Engineer: The target is a DUF3467 domain-containing protein from Microbacteriaceae, possibly just one domain of it, and the design is a 77-residue minibinder.

Target: MSDNEDPQIQFQVNLPDELELGVFADFASVWHTPNTFVIDFLAVKAPQHPAIDPATGQLHPEQPVLEARVASRVRIPSEQIFPLIQALQQQGEQWLVESGREEPPADWVTNR

Starting binder: NRELILLFLQIMEVPFRANEEAERIKAEAQRRMARAGGEGRRRIRREAFEQFDRLYRARAEAVAALERAMEEVRRRQ

The two are predicted to dock like this:
């Protein structure tokens, strides 16, 4: 019973200088393959405006097209998705406390 | 209604313009951090984070104001 202590493993994180300020995105789209989850962080592009009808001076009643670009794509092993969900939930709950809210604003909750 | 369409287009542009400004702030902060060391670097990083927070707060306020304007126009039918 003389050697029942394993060496300590220290977990250290290194943040490269070029990543310090991060990437900007407006929303995320999450999908998966059999053994990975993929998180696409999307940034909106400039909206396209409807053309003005030169005969009438009125806007065409076309739907504007909203395009997004993938600002960053992150792939993780499948077993990491539930720890990630828990981390996101914990940060969201802390943010609610710090902002004086019990629930997110209703217009923030959207299904994808 | 032409007014609603124009307001909707403005709402769609808000995140795009906010992200353009965020990238400008990031690029300037990166240039300043490249010339700084130690405490100066940490100060520039904190200032950039504060600028990002102010920018995205202003983004949220701009969207909310435009949504209120759209709702007022809808009430007038």
């Amino acid at each position: 019973m003389s050697d029942n202590e394993d060496p300590q493993i220290q977990f250290q994180v290194n943040l490269p200088d070029e990543l310090e300020l991060g990437v900007f995105a407006d929303f995320a789209s999450v999908w998966h393959t059999p053994n990975t989850f993929v998180i696409d962080f999307l940034a909106v592009k400039a909206p396209q405006h409807p053309a003005i009808d030169p005969a009438t001076g009125q806007l065409h009643p076309e739907q504007p097209v909203l395009e997004a670009r993938v600002a960053s794509r992150v792939r993780i092993p499948s077993e990491q998705i539930f720890p990630l969900i828990q981390a996101l939930q914990q940060q969201g709950e802390q943010w609610l406390v710090e902002s004086g809210r019990e629930e997110p604003p209703a217009d923030w909750v959207t299904n994808r | 209604n032409r007014e609603l369409i124009l307001l909707f287009l403005q709402i769609m542009e808000v995140p795009f313009r906010a992200n353009e400004e965020a990238e400008r702030i990031k690029a300037e902060a990166q240039r300043r951090m490249a010339r700084a060391g130690g405490e100066g670097r940490r100060r520039i990083r904190r200032e950039a984070f504060e600028q990002f927070d102010r920018l995205y707060r202003a983004r949220a306020e701009a969207v909310a104001a435009l949504e209120r304007a759209m709702e007022e126009v809808r009430r007038r039918q």

How does it sit?

Analyst: Nothing here is measured: structures and binding effects are all model predictions. The binder has two helices. Helix 1 runs along target loops, with L9 against the target's H49, P50 and P64, M12 against its P47 and L66, and F16 against its K45 and A46. Farther along, both helices gather around target L21 and F24. From helix 2, R41 and R45 form salt bridges with an acidic target helix, and R59 pairs with target D26 on a strand.

Engineer: Call the best design so far the template. What do the binder substitutions I5W and E67Y do to it?

Analyst: Predicted binding is about the same, so the template stays. On helix 1, W5 lies against target P64 instead of L59, while binder L9 loses P64. On helix 2, Y67 removes a like charge near target D107 and touches target V109. Gains and losses may cancel.

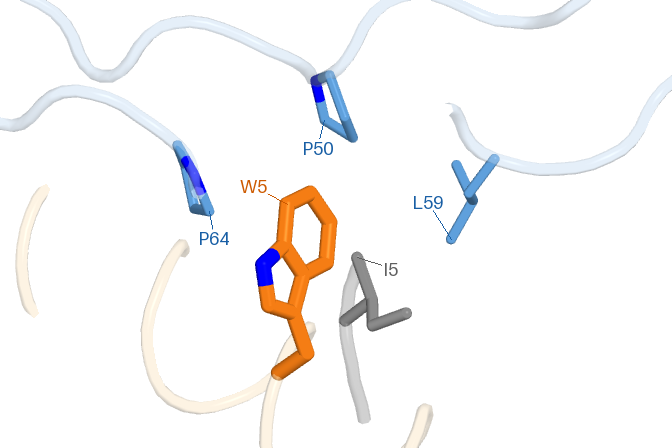
I5W beside target P50, L59 and P64, with the old side chain gray, the new one orange and target residues blue. Throughout, dashed lines are the polar contacts of just the one model drawn; a bond that most other predictions lack is treated as absent in the text.

Engineer: What about F16N, K26Q and R59A together?

Analyst: This variant is predicted to bind worse and is dropped. The model cannot place it reliably, so its contacts are unknown. It gives up the F16 ring, the R59 salt bridge, and K26, which lies against target L21 and F24 and hydrogen-bonds to the target's G22 backbone. Any of these could matter.

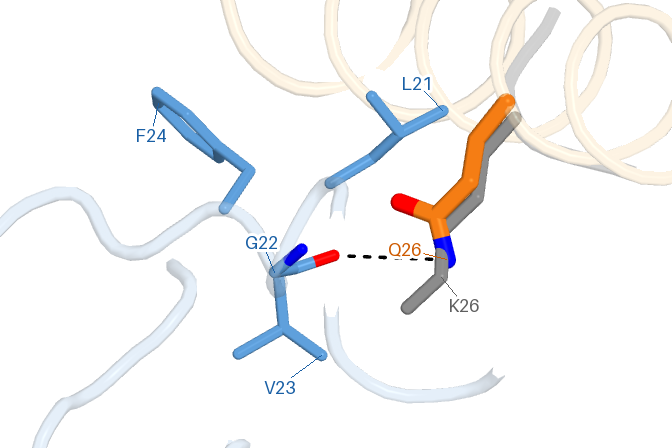
K26Q with target L21, G22, V23 and F24.

Engineer: And F16H alone?

Analyst: The predicted effect is neutral, and F16 stays. Histidine covers the same target residues, K45 and A46, suggesting that a more polar flat ring can do this job.

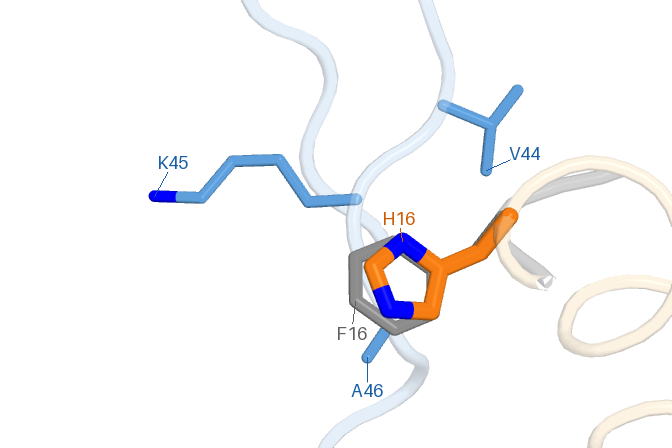
F16H with target V44, K45 and A46.

Engineer: How does M12F fare?

Analyst: The modelled interface improves, making this the template. Methionine touches target P47 and L66; phenylalanine keeps L66 and trades P47 for V44, which binder P15 releases. Binder R2, L6 and L9 also gain packing against the target's long loop. A rigid hydrophobic ring may seat helix 1 more snugly.

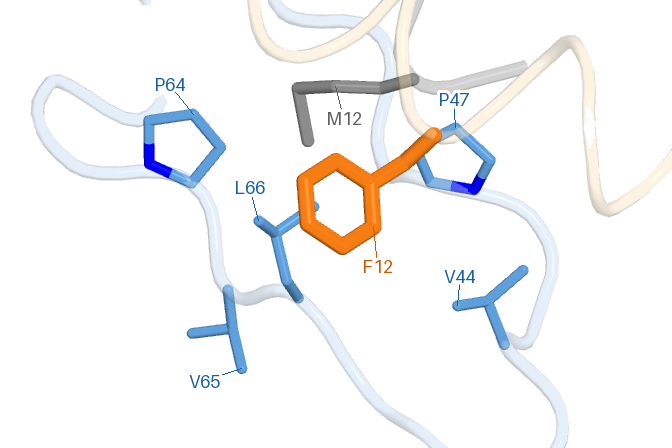
M12F with target V44, P47, P64, V65 and L66.

Engineer: What happens with P15A, F16R and K26L?

Analyst: The predicted effect is strongly negative, and we keep none of them. No dependable pose emerges. P15 only grazes the target, so I suspect the other changes: arginine brings positive charge near target K45, and leucine's side chain cannot hydrogen-bond to target G22. This variant cannot separate them.

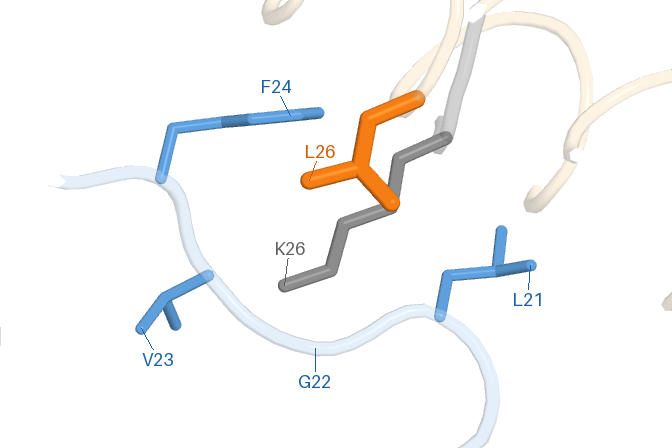
K26L with target L21, G22, V23 and F24.

Engineer: Suppose we combine L9Y, F12I and A22Y.

Analyst: That is predicted to strengthen binding, and all three enter the template. Y9 keeps target P50 and P64, exchanging L66 for Q48. I12 keeps target L66 and swaps V44 for P47. Where A22 only touches target F24, Y22 also reaches V23 and hydrogen-bonds to the L21 backbone. Binder N19 loses its hydrogen bond to target D26. Tyrosine's broad ring and hydroxyl plausibly suit these loops, but credit is shared.

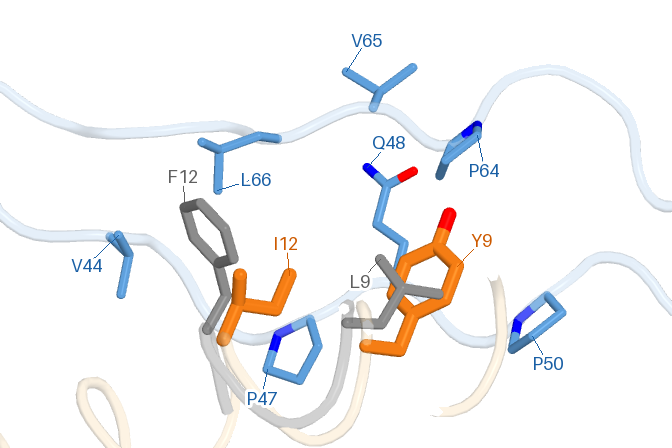
L9Y and F12I with target V44, P47, Q48, P50, P64, V65 and L66.

Engineer: What if Y9L puts the leucine back?

Analyst: It is less likely to bind, by the model, so Y9 stays. Tyrosine spans target Q48, P50 and P64, whereas leucine now holds no lasting contact. This isolates position 9, where the longer aromatic side chain seems needed to reach the loop.

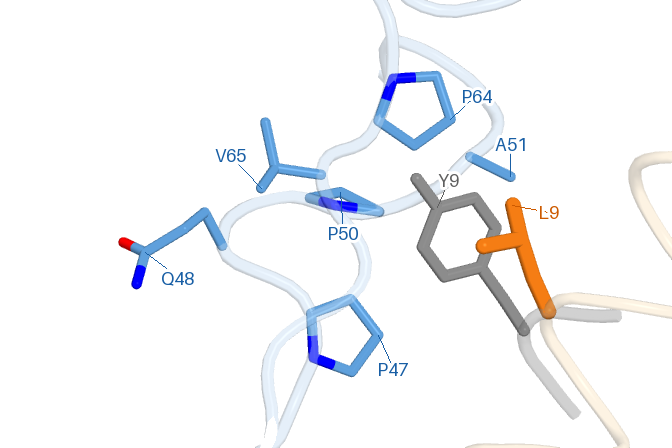
Y9L with target P47, Q48, P50, A51, P64 and V65.

Engineer: How about R2H with R59Q?

Analyst: The variant is predicted to bind much worse and is discarded. In the template, R2 rests on target L59 and binder R59 pairs with target D26. Both replacements are shorter and largely uncharged, but without a trustworthy pose I cannot say which is responsible.

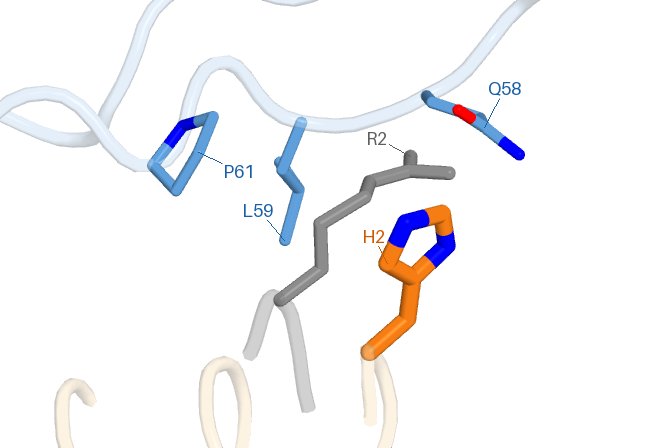
R2H with target Q58, L59 and P61.

Engineer: What does P15F do?

Analyst: The predicted effect is positive, and F15 joins the template. Proline touches target V44; phenylalanine covers both V44 and D26, on the target's strands. Binder Y9 trades target P50 for A51 and a hydrogen bond to H49, though binder Y56 loses its bond to the target's A25 backbone. The ring probably fills spare room, and removing a mid-helix proline restores a backbone hydrogen-bond donor.

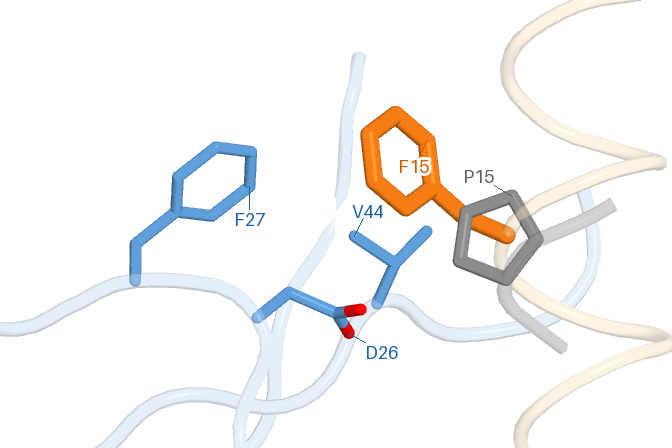
P15F with target D26, F27 and V44.

Engineer: And Y9L on this template?

Analyst: The modelled interface deteriorates sharply, so we keep tyrosine. Y9 nestles among target P47, H49, A51 and P64 and hydrogen-bonds to H49; leucine retains only P64. Binder I5 and F8 lose contacts too, suggesting that Y9 anchors this end of the helix.

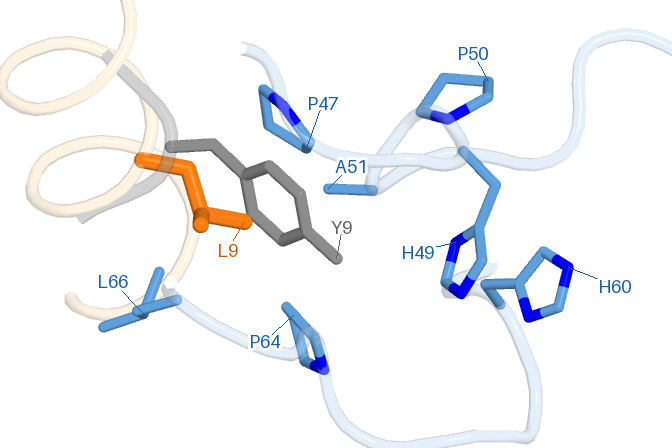
Y9L with target P47, H49, P50, A51, H60, P64 and L66.

Engineer: What comes of I12V plus N19I?

Analyst: Together they are predicted to weaken binding, and neither is kept. V12 still touches target P47 and adds A46. I19 stays against target F24 but lacks the hydrogen bond to D26 that N19 makes in this template. A greasy side chain beside that carboxylate could be costly, though the smaller valine may contribute.

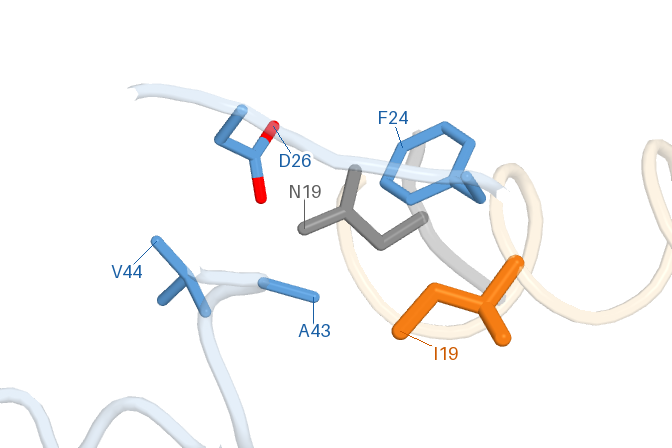
N19I with target F24, D26, A43 and V44.

Engineer: Does F52G change anything?

Analyst: Predicted binding is essentially unchanged, and F52 remains. This helix 2 ring only brushes target L21, and glycine makes no stable contact. Binder Y22 and A48 pick up packing on L21, perhaps compensating.

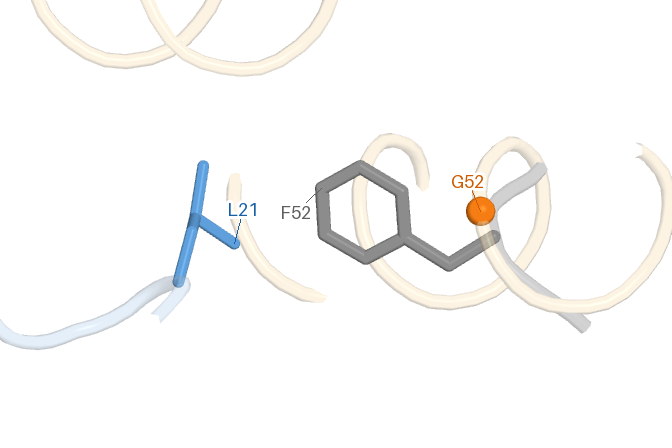
F52G with target L21.

Engineer: What about I5V?

Analyst: The modelled interface holds level, so the template is unchanged. Valine reaches target L59 and P64 just as isoleucine does, so the extra carbon appears dispensable.

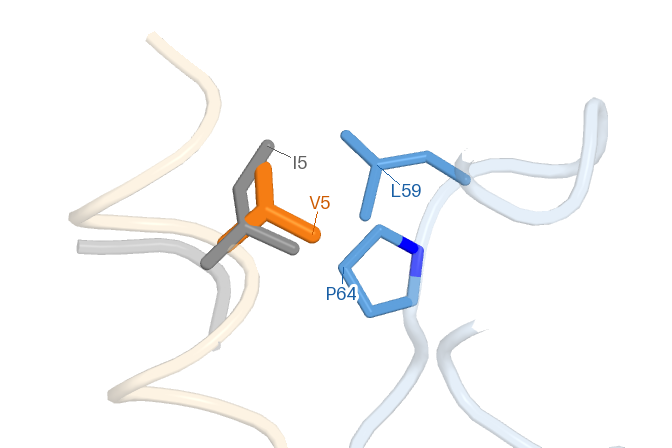
I5V with target L59 and P64.

Engineer: And reversing a charge with R2E?

Analyst: It is about as likely to bind, by the model, and R2 stays. Arginine skims target I52 and L59, while glutamate rests on L59. Against these nonpolar neighbours, the sign of the charge seems unimportant.

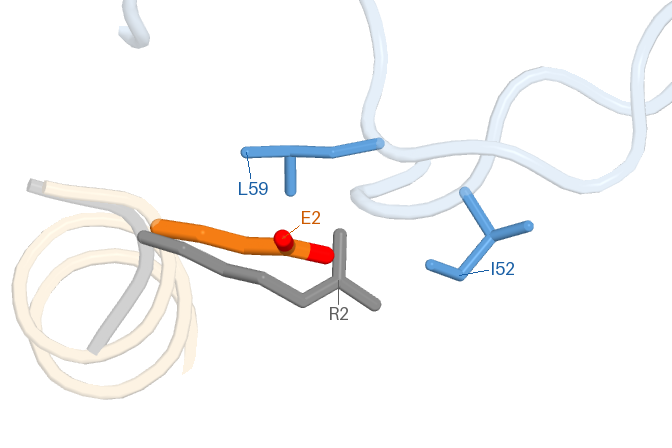
R2E with target I52 and L59.

Engineer: How does I12M compare?

Analyst: The predicted effect is neutral, leaving I12 in place. Methionine extends beyond target P47 to V65 and L66. Meanwhile, binder Y9 switches its hydrogen bond from target H49 to the V65 backbone. Wider contact does not necessarily make a better interface.

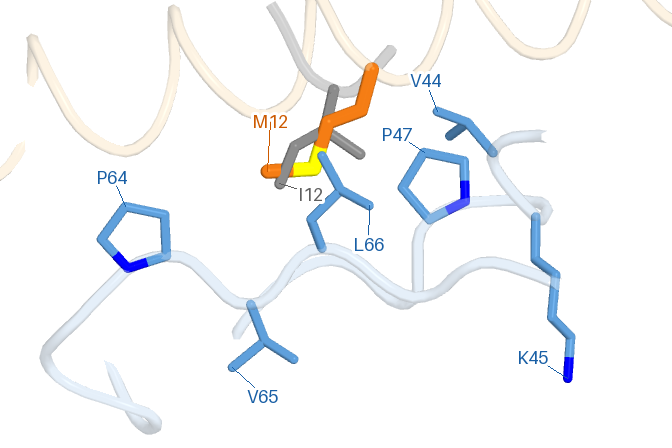
I12M with target V44, K45, P47, P64, V65 and L66.

Engineer: What is the result of A48N?

Analyst: It is predicted to bind worse and is set aside. Both side chains hardly reach target L21 from helix 2, yet the pose shifts: binder I5 leaves target L59 and P64 for I52 and P54. Local contacts do not explain this. Asparagine's poorer helix propensity is one possibility.

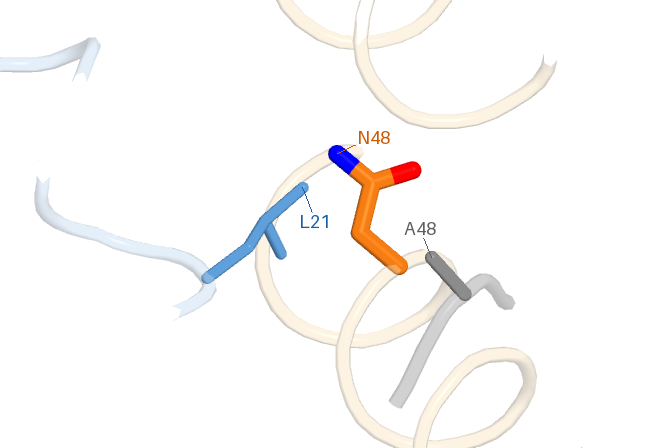
A48N with target L21.

Engineer: What about F15Y with K26L?

Analyst: The modelled interface deteriorates, so neither carries forward. Y15 keeps target V44 but loses D26. Binder L26 still touches target L21 but loses the hydrogen bond to G22. A new salt bridge from binder E23 to target R69 apparently does not compensate. Either substitution could be responsible.

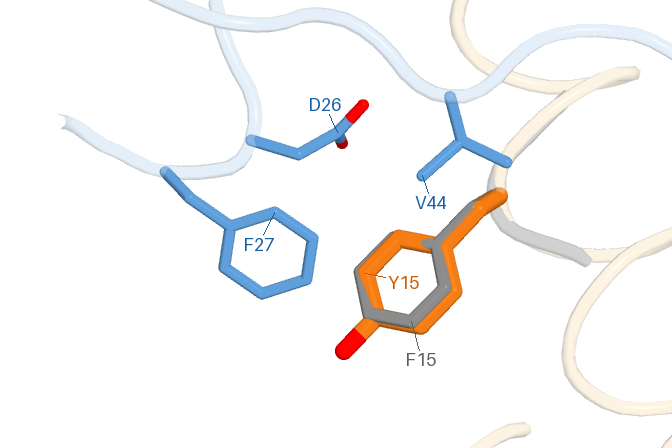
F15Y with target D26, F27 and V44.

Engineer: And R45K?

Analyst: This variant is more likely to bind, by the model, and becomes the template. From helix 2, lysine lies against target E20 and forms a salt bridge with it, as arginine does. Binder Y56 regains its bond to the target's A25 backbone, but that also happens in the I12V and N19I variant, so the contacts do not clearly explain the gain.

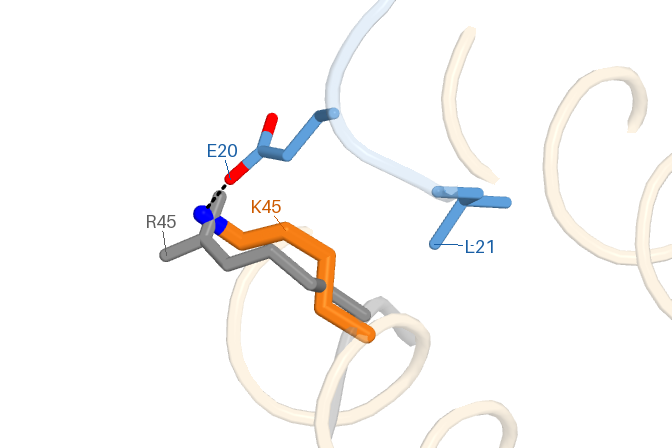
R45K with target E20 and L21.

Engineer: What do I5T and R59E do?

Analyst: The pair is predicted to bind better, and both are kept. Threonine, branched like isoleucine, preserves the contacts with target L59 and P64. Binder E59 replaces the salt bridge to target D26 with a nearby like charge, and binder M33 loses target L21. These contacts do not account for the improvement, and neither substitution is isolated. They do suggest that this salt bridge is dispensable.

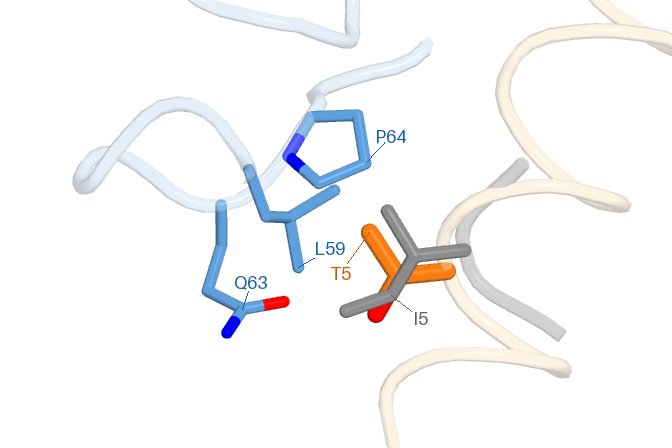
I5T with target L59, Q63 and P64.

Engineer: Which design is best overall?

Analyst: That one. It is predicted to bind far better than the start, with a confidently modelled interface, and carries I5T, L9Y, M12I, P15F, A22Y, R45K and R59E.

Final binder: NRELTLLFYQIIEVFFRANEEYERIKAEAQRRMARAGGEGRRRIKREAFEQFDRLYRAEAEAVAALERAMEEVRRRQ

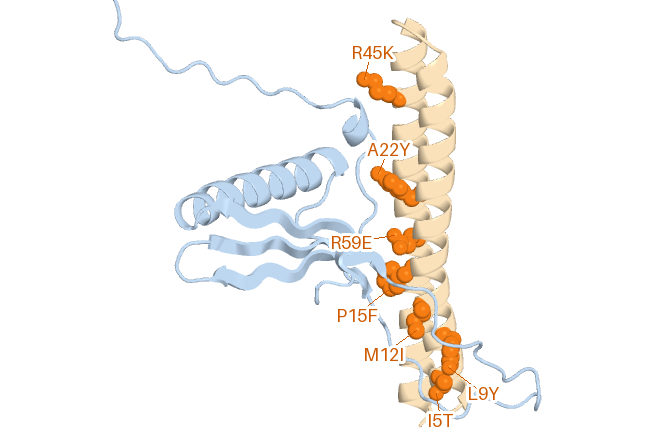
The final complex, with the target pale blue, the binder pale orange and side chains that differ from the start as orange spheres.

Engineer: So what does this target want from a binder?

Analyst: The predictions favor aromatic side chains along helix 1. The clearest cases are tyrosine at binder position 9, within the target loop around H49 and P64, and phenylalanine at 15, over target D26 and V44. Between them, position 12 suits a sizeable hydrophobe, with isoleucine and methionine comparable. At 16, either phenylalanine or histidine covers target K45 and A46.

Around target L21 and F24, the favored design combines packing with backbone hydrogen bonds from binder Y22, K26 and Y56, although their individual worth is not isolated. On helix 2, it presents the positive R41 and K45 to the target's acidic D17 and E20 patch, with lysine preferred at 45. Binder positions 2, 5 and 52 look more forgiving, and 59 need not be positive.

The predictions argue against leucine at binder position 9 and asparagine at 48. With less certainty, since they appear only in combinations, they also discourage replacing K26, giving up the ring at 16, or making N19 hydrophobic.